Reading a nanobody interface on Eikenella LprI

A phenylalanine sits amid a mostly helical site on the lysozyme inhibitor LprI N-terminal domain-containing protein from Eikenella, the target of this nanobody. Every structure and binding outcome here is computed, and none is measured.

Target sequence: MKLRPLALLTAALLPTLAQAAPAQASKQQCLGYLKDGFQIVIHVSTCEPSAVQDERYKNAFNAAQQQFEQANCESLLNEAEVRTFLNSQTADKSQQQYCAAIKTPVQRSLQRYNSGRR

Starting nanobody: QVQLQESGGGLVQPGSSLRLSCAASGFDFSDYAMHWVRQAPGKGPEWVSIIQAGGVFKNYATSVKGRFSISRDNPSKTLYLQMNSLRPEDSAVYYCARARFTVWYGSDLGYEFDYRGQGTQVTVSS

Modelled complex:
Amino acid sequence: MKLRPLALLTAALLPTLAQAAPAQASKQQCLGYLKDGFQIVIHVSTCEPSAVQDERYKNAFNAAQQQFEQANCESLLNEAEVRTFLNSQTADKSQQQYCAAIKTPVQRSLQRYNSGRR
Amino acid sequence: QVQLQESGGGLVQPGSSLRLSCAASGFDFSDYAMHWVRQAPGKGPEWVSIIQAGGVFKNYATSVKGRFSISRDNPSKTLYLQMNSLRPEDSAVYYCARARFTVWYGSDLGYEFDYRGQGTQVTVSS
């Protein structure tokens, strides 16, 4: 079993810090990171397999994962909650319908996590 | 207690088909994505296919795409792999595996799994 044992950042819990660093993330923010990563995975693995050669997707996926880890989302969401949430994203949808629906959100994630014009 | 048991392997000739089954127990099968992974003698494990919990979303390794078809029957807690047009390089022990629940399997955009069965041998030889 591979778990990253990220404990709560004690300094991030002290109220003297303005919205302390990632340790203050809400469940909603954590579900957002999770949704971003899931959409990228499905887009690359299922909707447009040729996208696997474009490093921007891998970069965006890794960045979403890093945000989830840095925010200590594992302390806010248990495995069952994460599983239930992700299963809900595709429930009662055809693969074609879901793939079409995620095109725009995935492009926004590419921009967000690869932004930094050169 | 999570248990996964593969069956359906055998010795076949090139071009043959086989259907593998994986019986699951000890967990809520319908809530998990499931994988097939294979391991040939002297090689590391090779990911073959994934199916999401709802049974509609699927993906395959490039080496098997178009020849293999993954499916699941959630009421009977059974995972399947239909393998068509078998080649000698498909010879391996095939394992079903429960997806570890994260979408952040590192830089490979792959899936990680936490449990697998004991495997079923597939041998394709002329």
């Amino acid at each position: 079993m591979k778990l990253r044992p990220l404990a709560l950042l004690t300094a991030a819990l002290l109220p003297t810090l303005a919205q302390a660093a990632p340790a203050q993330a809400s469940k909603q923010q954590c579900l957002g990171y999770l949704k971003d990563g899931f959409q990228i995975v499905i887009h690359v693995s299922t909707c447009e397999p040729s996208a696997v050669q474009d490093e921007r997707y891998k970069n965006a996926f890794n960045a979403a994962q890093q945000q989830f880890e840095q925010a200590n989302c594992e302390s806010l969401l248990n495995e069952a909650e994460v599983r239930t949430f992700l299963n809900s994203q595709t429930a009662d949808k055809s693969q074609q319908q879901y793939c079409a629906a995620i095109k725009t959100p995935v492009q926004r994630s590419l921009q967000r996590y690869n932004s930094g014009r050169r | 207690q999570v248990q996964l048991q593969e069956s359906g392997g055998g010795l076949v000739q090139p071009g043959s088909s086989l259907r593998l089954s994986c019986a699951a127990s000890g967990f809520d099968f319908s809530d998990y994505a499931m994988h097939w992974v294979r391991q040939a003698p002297g090689k590391g494990p090779e990911w073959v296919s994934i199916i999401q919990a709802g049974g509609v979303f699927k993906n395959y390794a490039t080496s098997v795409k178009g020849r293999f078809s993954i499916s699941r029957d959630n009421p009977s807690k059974t995972l399947y792999l239909q393998m068509n047009s078998l080649r000698p390089e498909d010879s391996a022990v095939y394992y079903c595996a429960r997806a570890r629940f994260t979408v952040w399997y590192g830089s490979d955009l792959g899936y990680e799994f936490d449990y697998r069965g004991q495997g079923t041998q597939v041998t394709v030889s002329s």

Numbering runs sequentially along each chain, without an antibody scheme. That phenylalanine, target F61, initially meets W104 in the binder's CDR3 loop. CDR1 lies against target R83, while CDR2 reaches target I42, S45 and Y98.

What happens with D to S at position 31, Y to R at position 32 and F to S at position 101? In CDR1, D31 and Y32 touch target R83, with hydrogen bonds to N87 and R83 respectively. In CDR3, F101 rests against target E79, V82, R83 and L86.

Result: The combination is predicted to be tolerated, and the start remains the running best. The pose shifts, and of the edited residues only S31 keeps steady contact. Binder D114 moves away from target E79, so relief of charge repulsion may offset the losses.

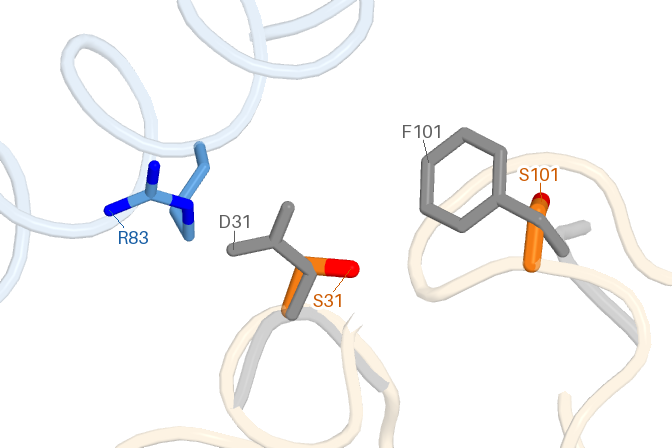
F to S at position 101 and D to S at position 31 near target R83, with old side chains gray, new ones orange and target residues blue. In every panel, a dashed line is a polar contact in that particular model; some don't hold up in repeat predictions, and the text doesn't count them.

How does L to I at position 109 fare? This CDR3 leucine only grazes target V41, V44 and K58.

Result: Predicted affinity increases, and the edit is kept. In a shifted pose, I109 settles against target V41, V44 and S45, while binder R100 forms a salt bridge with target E79. The altered branching may help seat the whole loop.

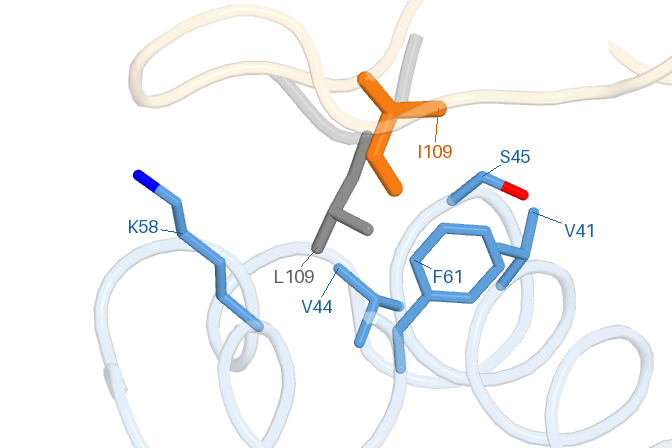
L to I at position 109, with target V41, V44, S45, K58 and F61.

What about Y to F at position 32, F to E at position 57 and E to D at position 112? Y32 hydrogen-bonds to target R83, F57 in CDR2 lies among target I42, T46, T90, Q95 and Y98, and E112 in CDR3 has no lasting contact.

Result: The modelled interaction gets much weaker, and the edits are dropped. No reliable pose emerges. Placing a charge in the phenyl ring's partly nonpolar niche is a plausible cause, though this step cannot separate the edits.

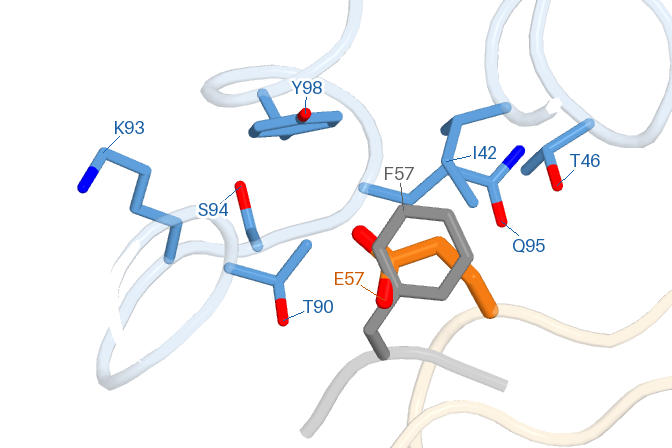
F to E at position 57, with target I42, T90, Q95 and Y98.

What follows from Y to Q at position 105 and G to A at position 106, both in CDR3? Y105 touches target K2 and R4, and the G106 backbone hydrogen-bonds to target K58.

Result: Predicted affinity decreases, so the running best stands. Q105 only skims target Q65, and A106 meets target F61. As the pose moves, binder W104 trades target V44 and Y57 for L34, Q65 and F68, which apparently fails to repay the losses.

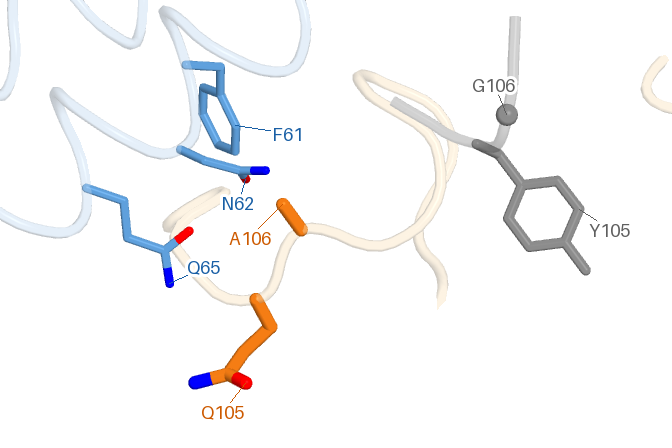
Y to Q at position 105 and G to A at position 106, with target F61, N62 and Q65.

How does CDR3 respond to V to W at position 103 and W to R at position 104? V103 scarcely reaches target R4, while W104 lies against target V44, Y57, K58 and F61.

Result: The modelled interaction gets much stronger, making this the running best. W103 spreads across target L34, G37, F61, A64, Q65 and F68, while R104 makes only light contact. In the new pose, binder F101 gains target L34 and F38. Small G37 and A64 probably leave room for a broad ring among hydrophobic neighbours, although the gain belongs to the edits jointly.

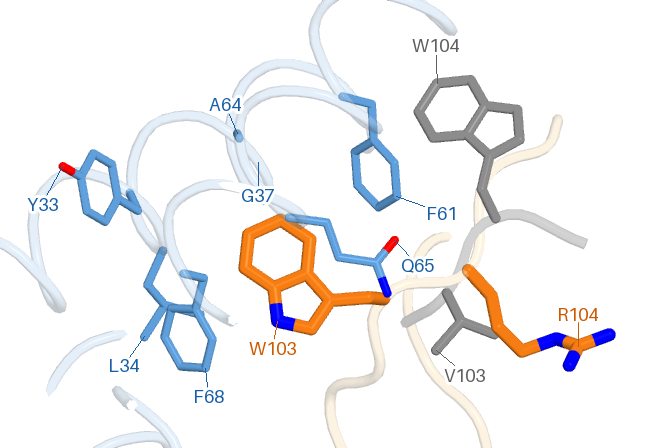
V to W at position 103 and W to R at position 104, with target L34, G37, F61 and F68.

What does W to I at position 103 do alone? The tryptophan covers the target patch around L34, F61 and F68.

Result: The edit is predicted to be very damaging and is discarded. The pose shifts, I103 retains just target L34 and Q65, and binder Y105 loses a hydrogen bond to the target K58 backbone. Hydrophobicity seems insufficient without the ring's breadth.

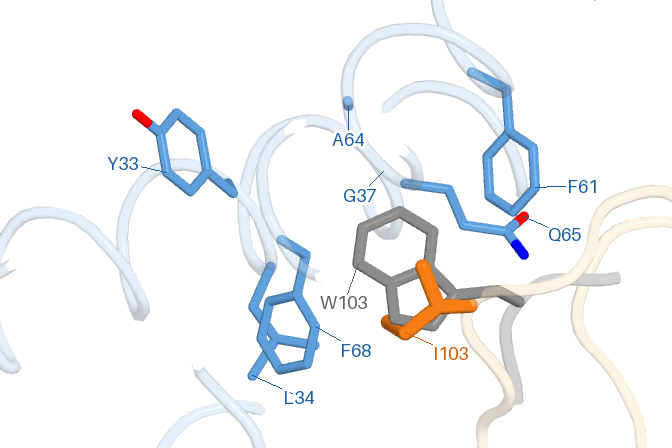
W to I at position 103, with target L34, F61, Q65 and F68.

What if W to I at position 103 comes with Y to E at position 32 and D to R at position 114? W103 occupies that same patch, Y32 bonds to target R83, and D114 in CDR3 has no regular partner.

Result: Predicted affinity decreases sharply, and nothing is kept. The pose is too uncertain to read contacts from. The tryptophan edit could explain the drop, leaving the effect of the new charges unknown.

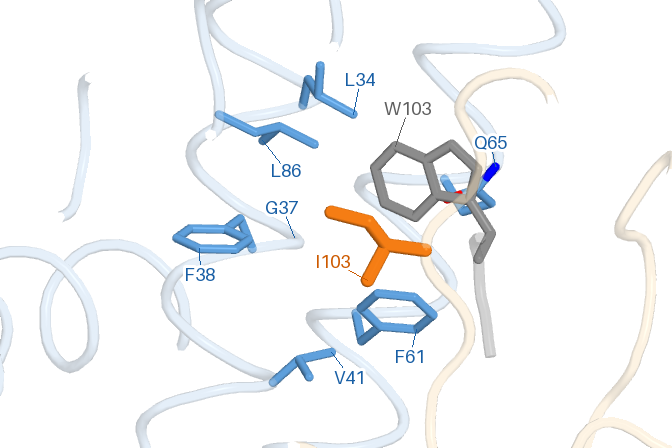
W to I at position 103, with target L34, F38, V41 and F61.

And W to G at position 103, which removes the side chain lying between target L34 and F61?

Result: The modelled interaction gets far weaker, so tryptophan stays. G103 holds no steady contact, the pose moves, and binder F101 loses target L34. The ring probably helps position its neighbours as well as covering the patch.

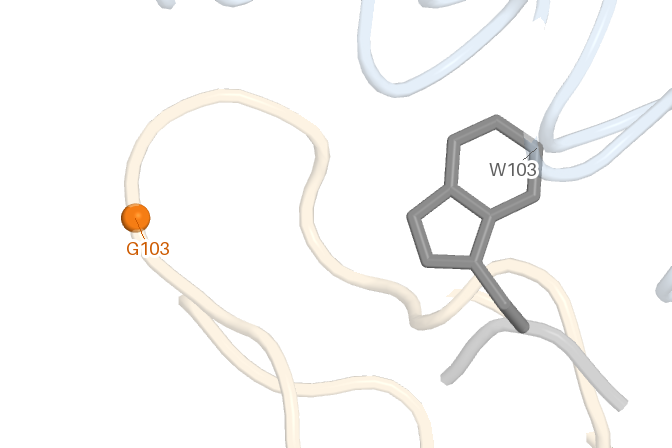
W to G at position 103, with no target residue near enough to draw.

How do F to Y at position 101 and W to Y at position 103 compare? F101 nestles against target L34, F38 and L86, beside the patch under W103.

Result: The pair is predicted to be damaging and is set aside. Y101 hydrogen-bonds to target N87 but leaves L34 and F38. Y103 keeps target L34, G37 and F61 but misses A64, Q65 and F68. Lost packing likely outweighs the new bond.

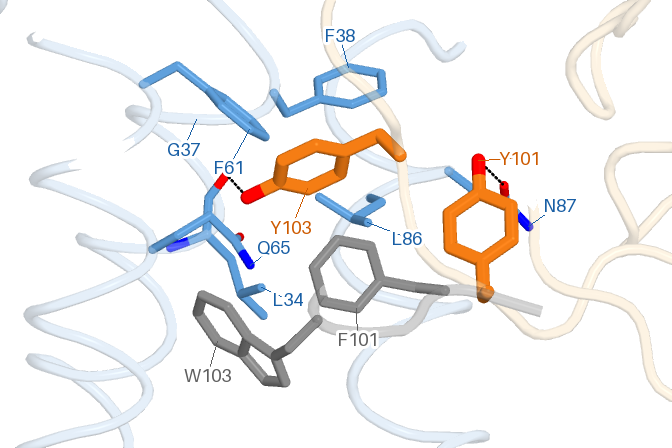
W to Y at position 103 and F to Y at position 101, with target L34, F38, F61 and N87.

What comes of R to H at position 104? The arginine brushes target V41 and F61.

Result: Predicted affinity is essentially unchanged, and R104 stays. Histidine brushes the same residues, suggesting that this side chain contributes little in the present pose.

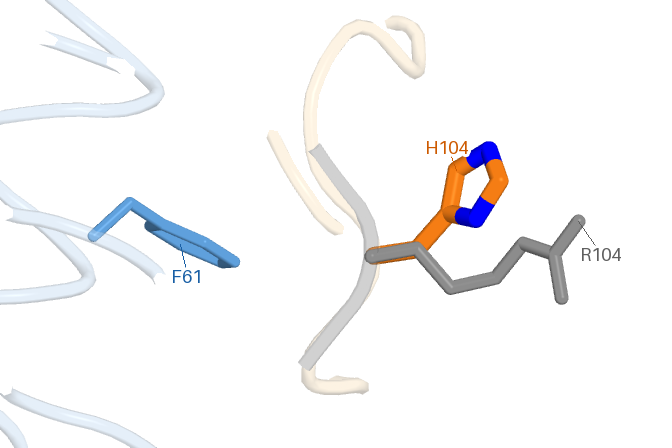
R to H at position 104, with target F61.

What is the effect of I to D at position 109? By now the isoleucine only lightly touches target V41 and S45.

Result: Predicted affinity decreases steeply, and the edit is rejected. D109 finds no stable partner. So little lost contact hardly explains the drop, but a carboxylate may be costly beside this largely nonpolar surface.

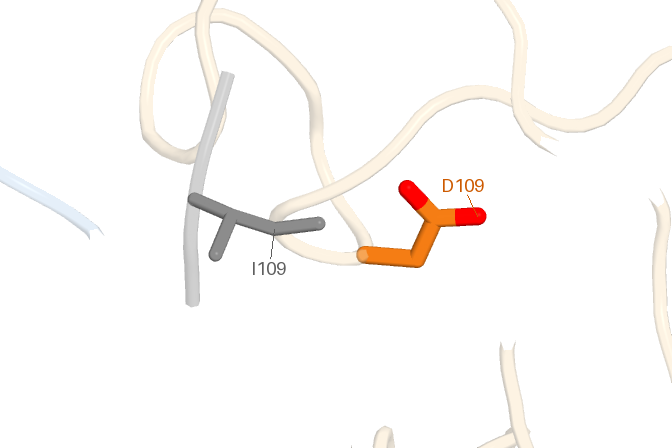
I to D at position 109, with no target residue close enough to show.

Where do Q to L at position 52, K to G at position 58 and I to L at position 109 lead? In CDR2, Q52 grazes target F38 and T90, and binder K58 grazes target Q95. I109 skims target V41 and S45.

Result: Together they are predicted to be advantageous, and all enter the running best. The restored L109 rests on target I42, L52 and G58 make only glancing contacts, and the binder G106 backbone gains a hydrogen bond to target S45. Binder N59 loses its bond to target T46. A better fit along this helix may be responsible, but no single edit can claim it.

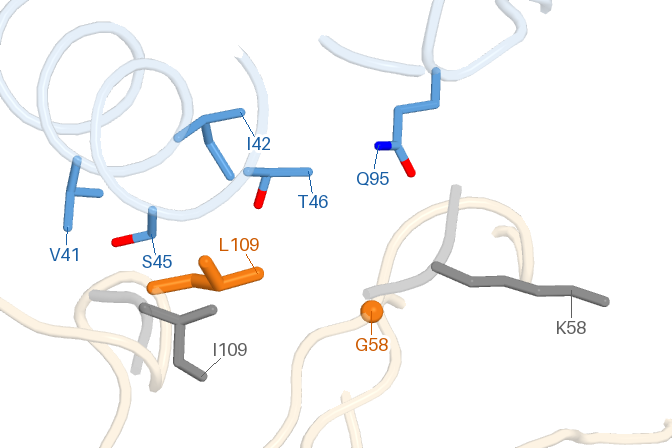
I to L at position 109 and K to G at position 58, with target I42, S45, T46 and Q95.

What about F to L at position 57 with R to Y at position 104? F57 contacts target I42, T90, S94, Q95 and Y98, while R104 sits at the fringe of target V41 and F61.

Result: The modelled interaction holds about level, leaving the running best in place. L57 keeps target T90, Q95 and Y98, Y104 remains peripheral, and the binder G58 backbone bonds to target T46. Leucine seems to preserve enough nonpolar packing here.

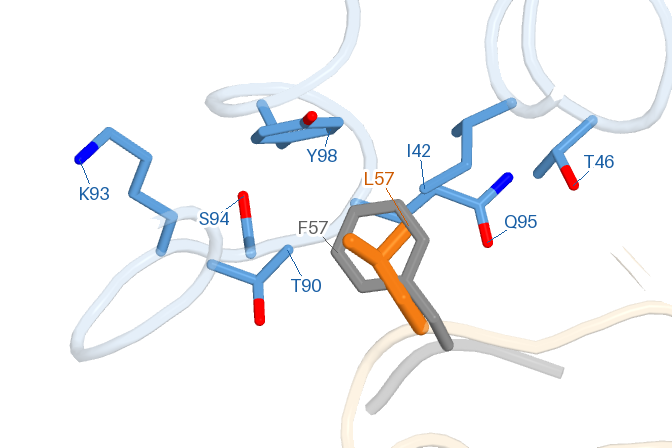
F to L at position 57, with target I42, T90, Q95 and Y98.

What happens with W to G at position 103, Y to P at position 105 and G to F at position 106? W103 covers its patch, now including target Y33. Y105 lies against target V44, Y57, K58 and F61, and G106 bonds to target S45.

Result: This step is predicted to be severely damaging and is not retained. In a shifted pose, F106 reaches target V41, V44, K58 and F61, but G103 and P105 offer little contact. The new ring apparently cannot replace those removed.

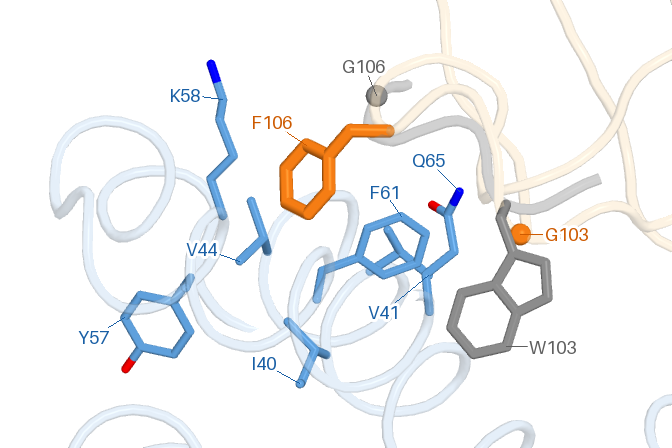
W to G at position 103 and G to F at position 106, with target V41, V44, K58 and F61.

How do L to R at position 52, Y to I at position 105 and L to N at position 109 fare? L52 grazes target F38 and I42, Y105 adds a bond to the target K58 backbone to its ring contacts, and L109 touches target I42.

Result: The modelled interaction gets much weaker, and the running best holds. R52 hardly engages, I105 keeps only target V44 and F61, and N109 hydrogen-bonds to target S45 and T46 as binder G106 loses S45. The new polar contacts probably fail to cover the lost packing and bonds.

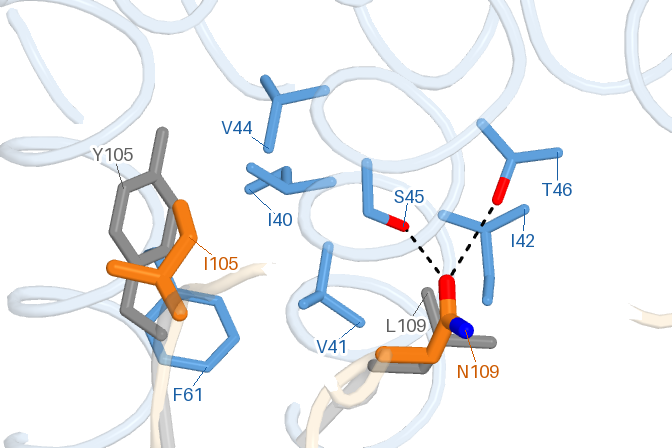
Y to I at position 105 and L to N at position 109, with target V44, S45, T46 and F61.

What follows from Y to L at position 32 and L to I at position 109? Y32 leans on and hydrogen-bonds to target R83, while L109 meets target I42.

Result: Predicted affinity decreases greatly, so neither edit is kept. Both replacements retain their packing partners, but the bond to target R83 disappears, as does that between binder G106 and target S45. These losses may matter in this pose, although earlier designs tolerate losing Y32 amid other edits and benefit from I109.

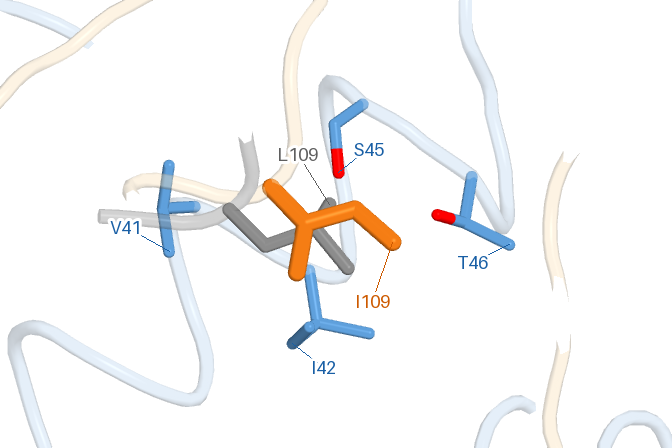
L to I at position 109, with target V41, I42, S45 and T46.

What do D to P at position 31, L to I at position 52 and R to G at position 100 bring? The D31 backbone bonds to target N87, L52 skims target F38 and I42, and R100 in CDR3 lies against target E79.

Result: The set is predicted to be highly damaging and is dropped. Without a dependable pose, the cause stays open. Proline could distort CDR1, while glycine removes a positive charge beside target E79.

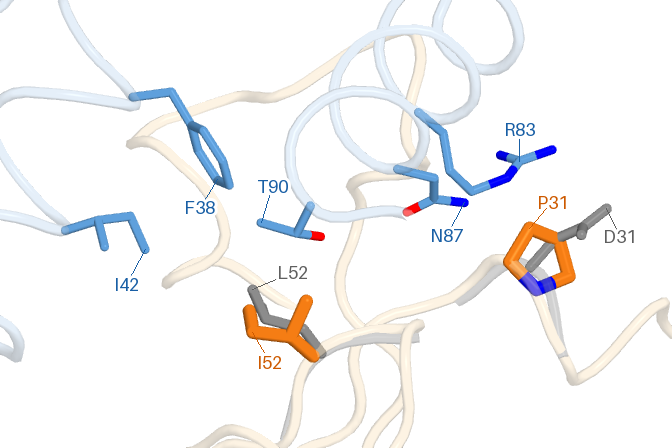
L to I at position 52 and D to P at position 31, with target F38, I42, R83 and N87.

The overall best comes from the twelfth step. It differs from the start by L52, G58, W103 and R104, with position 109 back to leucine. Its predicted affinity is far higher, and its interface is confidently modelled.

Final nanobody: QVQLQESGGGLVQPGSSLRLSCAASGFDFSDYAMHWVRQAPGKGPEWVSIILAGGVFGNYATSVKGRFSISRDNPSKTLYLQMNSLRPEDSAVYYCARARFTWRYGSDLGYEFDYRGQGTQVTVSS

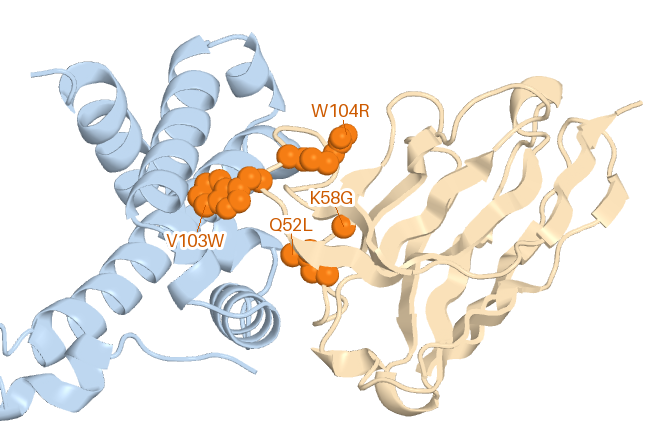
The final complex, with the target pale blue, the binder pale orange and side chains that differ from the start as orange spheres.

The predictions favor a binder that lays aromatic CDR3 side chains across the target's helices. The clearest preference is tryptophan at position 103, over target L34, G37, F61 and F68. Combined edits also support F101 against target L34, F38 and L86, and Y105, which pairs ring packing with a hydrogen bond to the target K58 backbone.

Around this core, the models favor a nonpolar residue at position 57 facing target Y98, an aliphatic one at 109 near target I42 and, less certainly, Y32 beside target R83, R100 beside target E79 and glycine at 106. Position 104 accepts several side chains once W103 is present. The predictions argue against shrinking position 103, placing an acid at 109 or probably 57, and trading nonpolar packing for extra hydrogen bonds.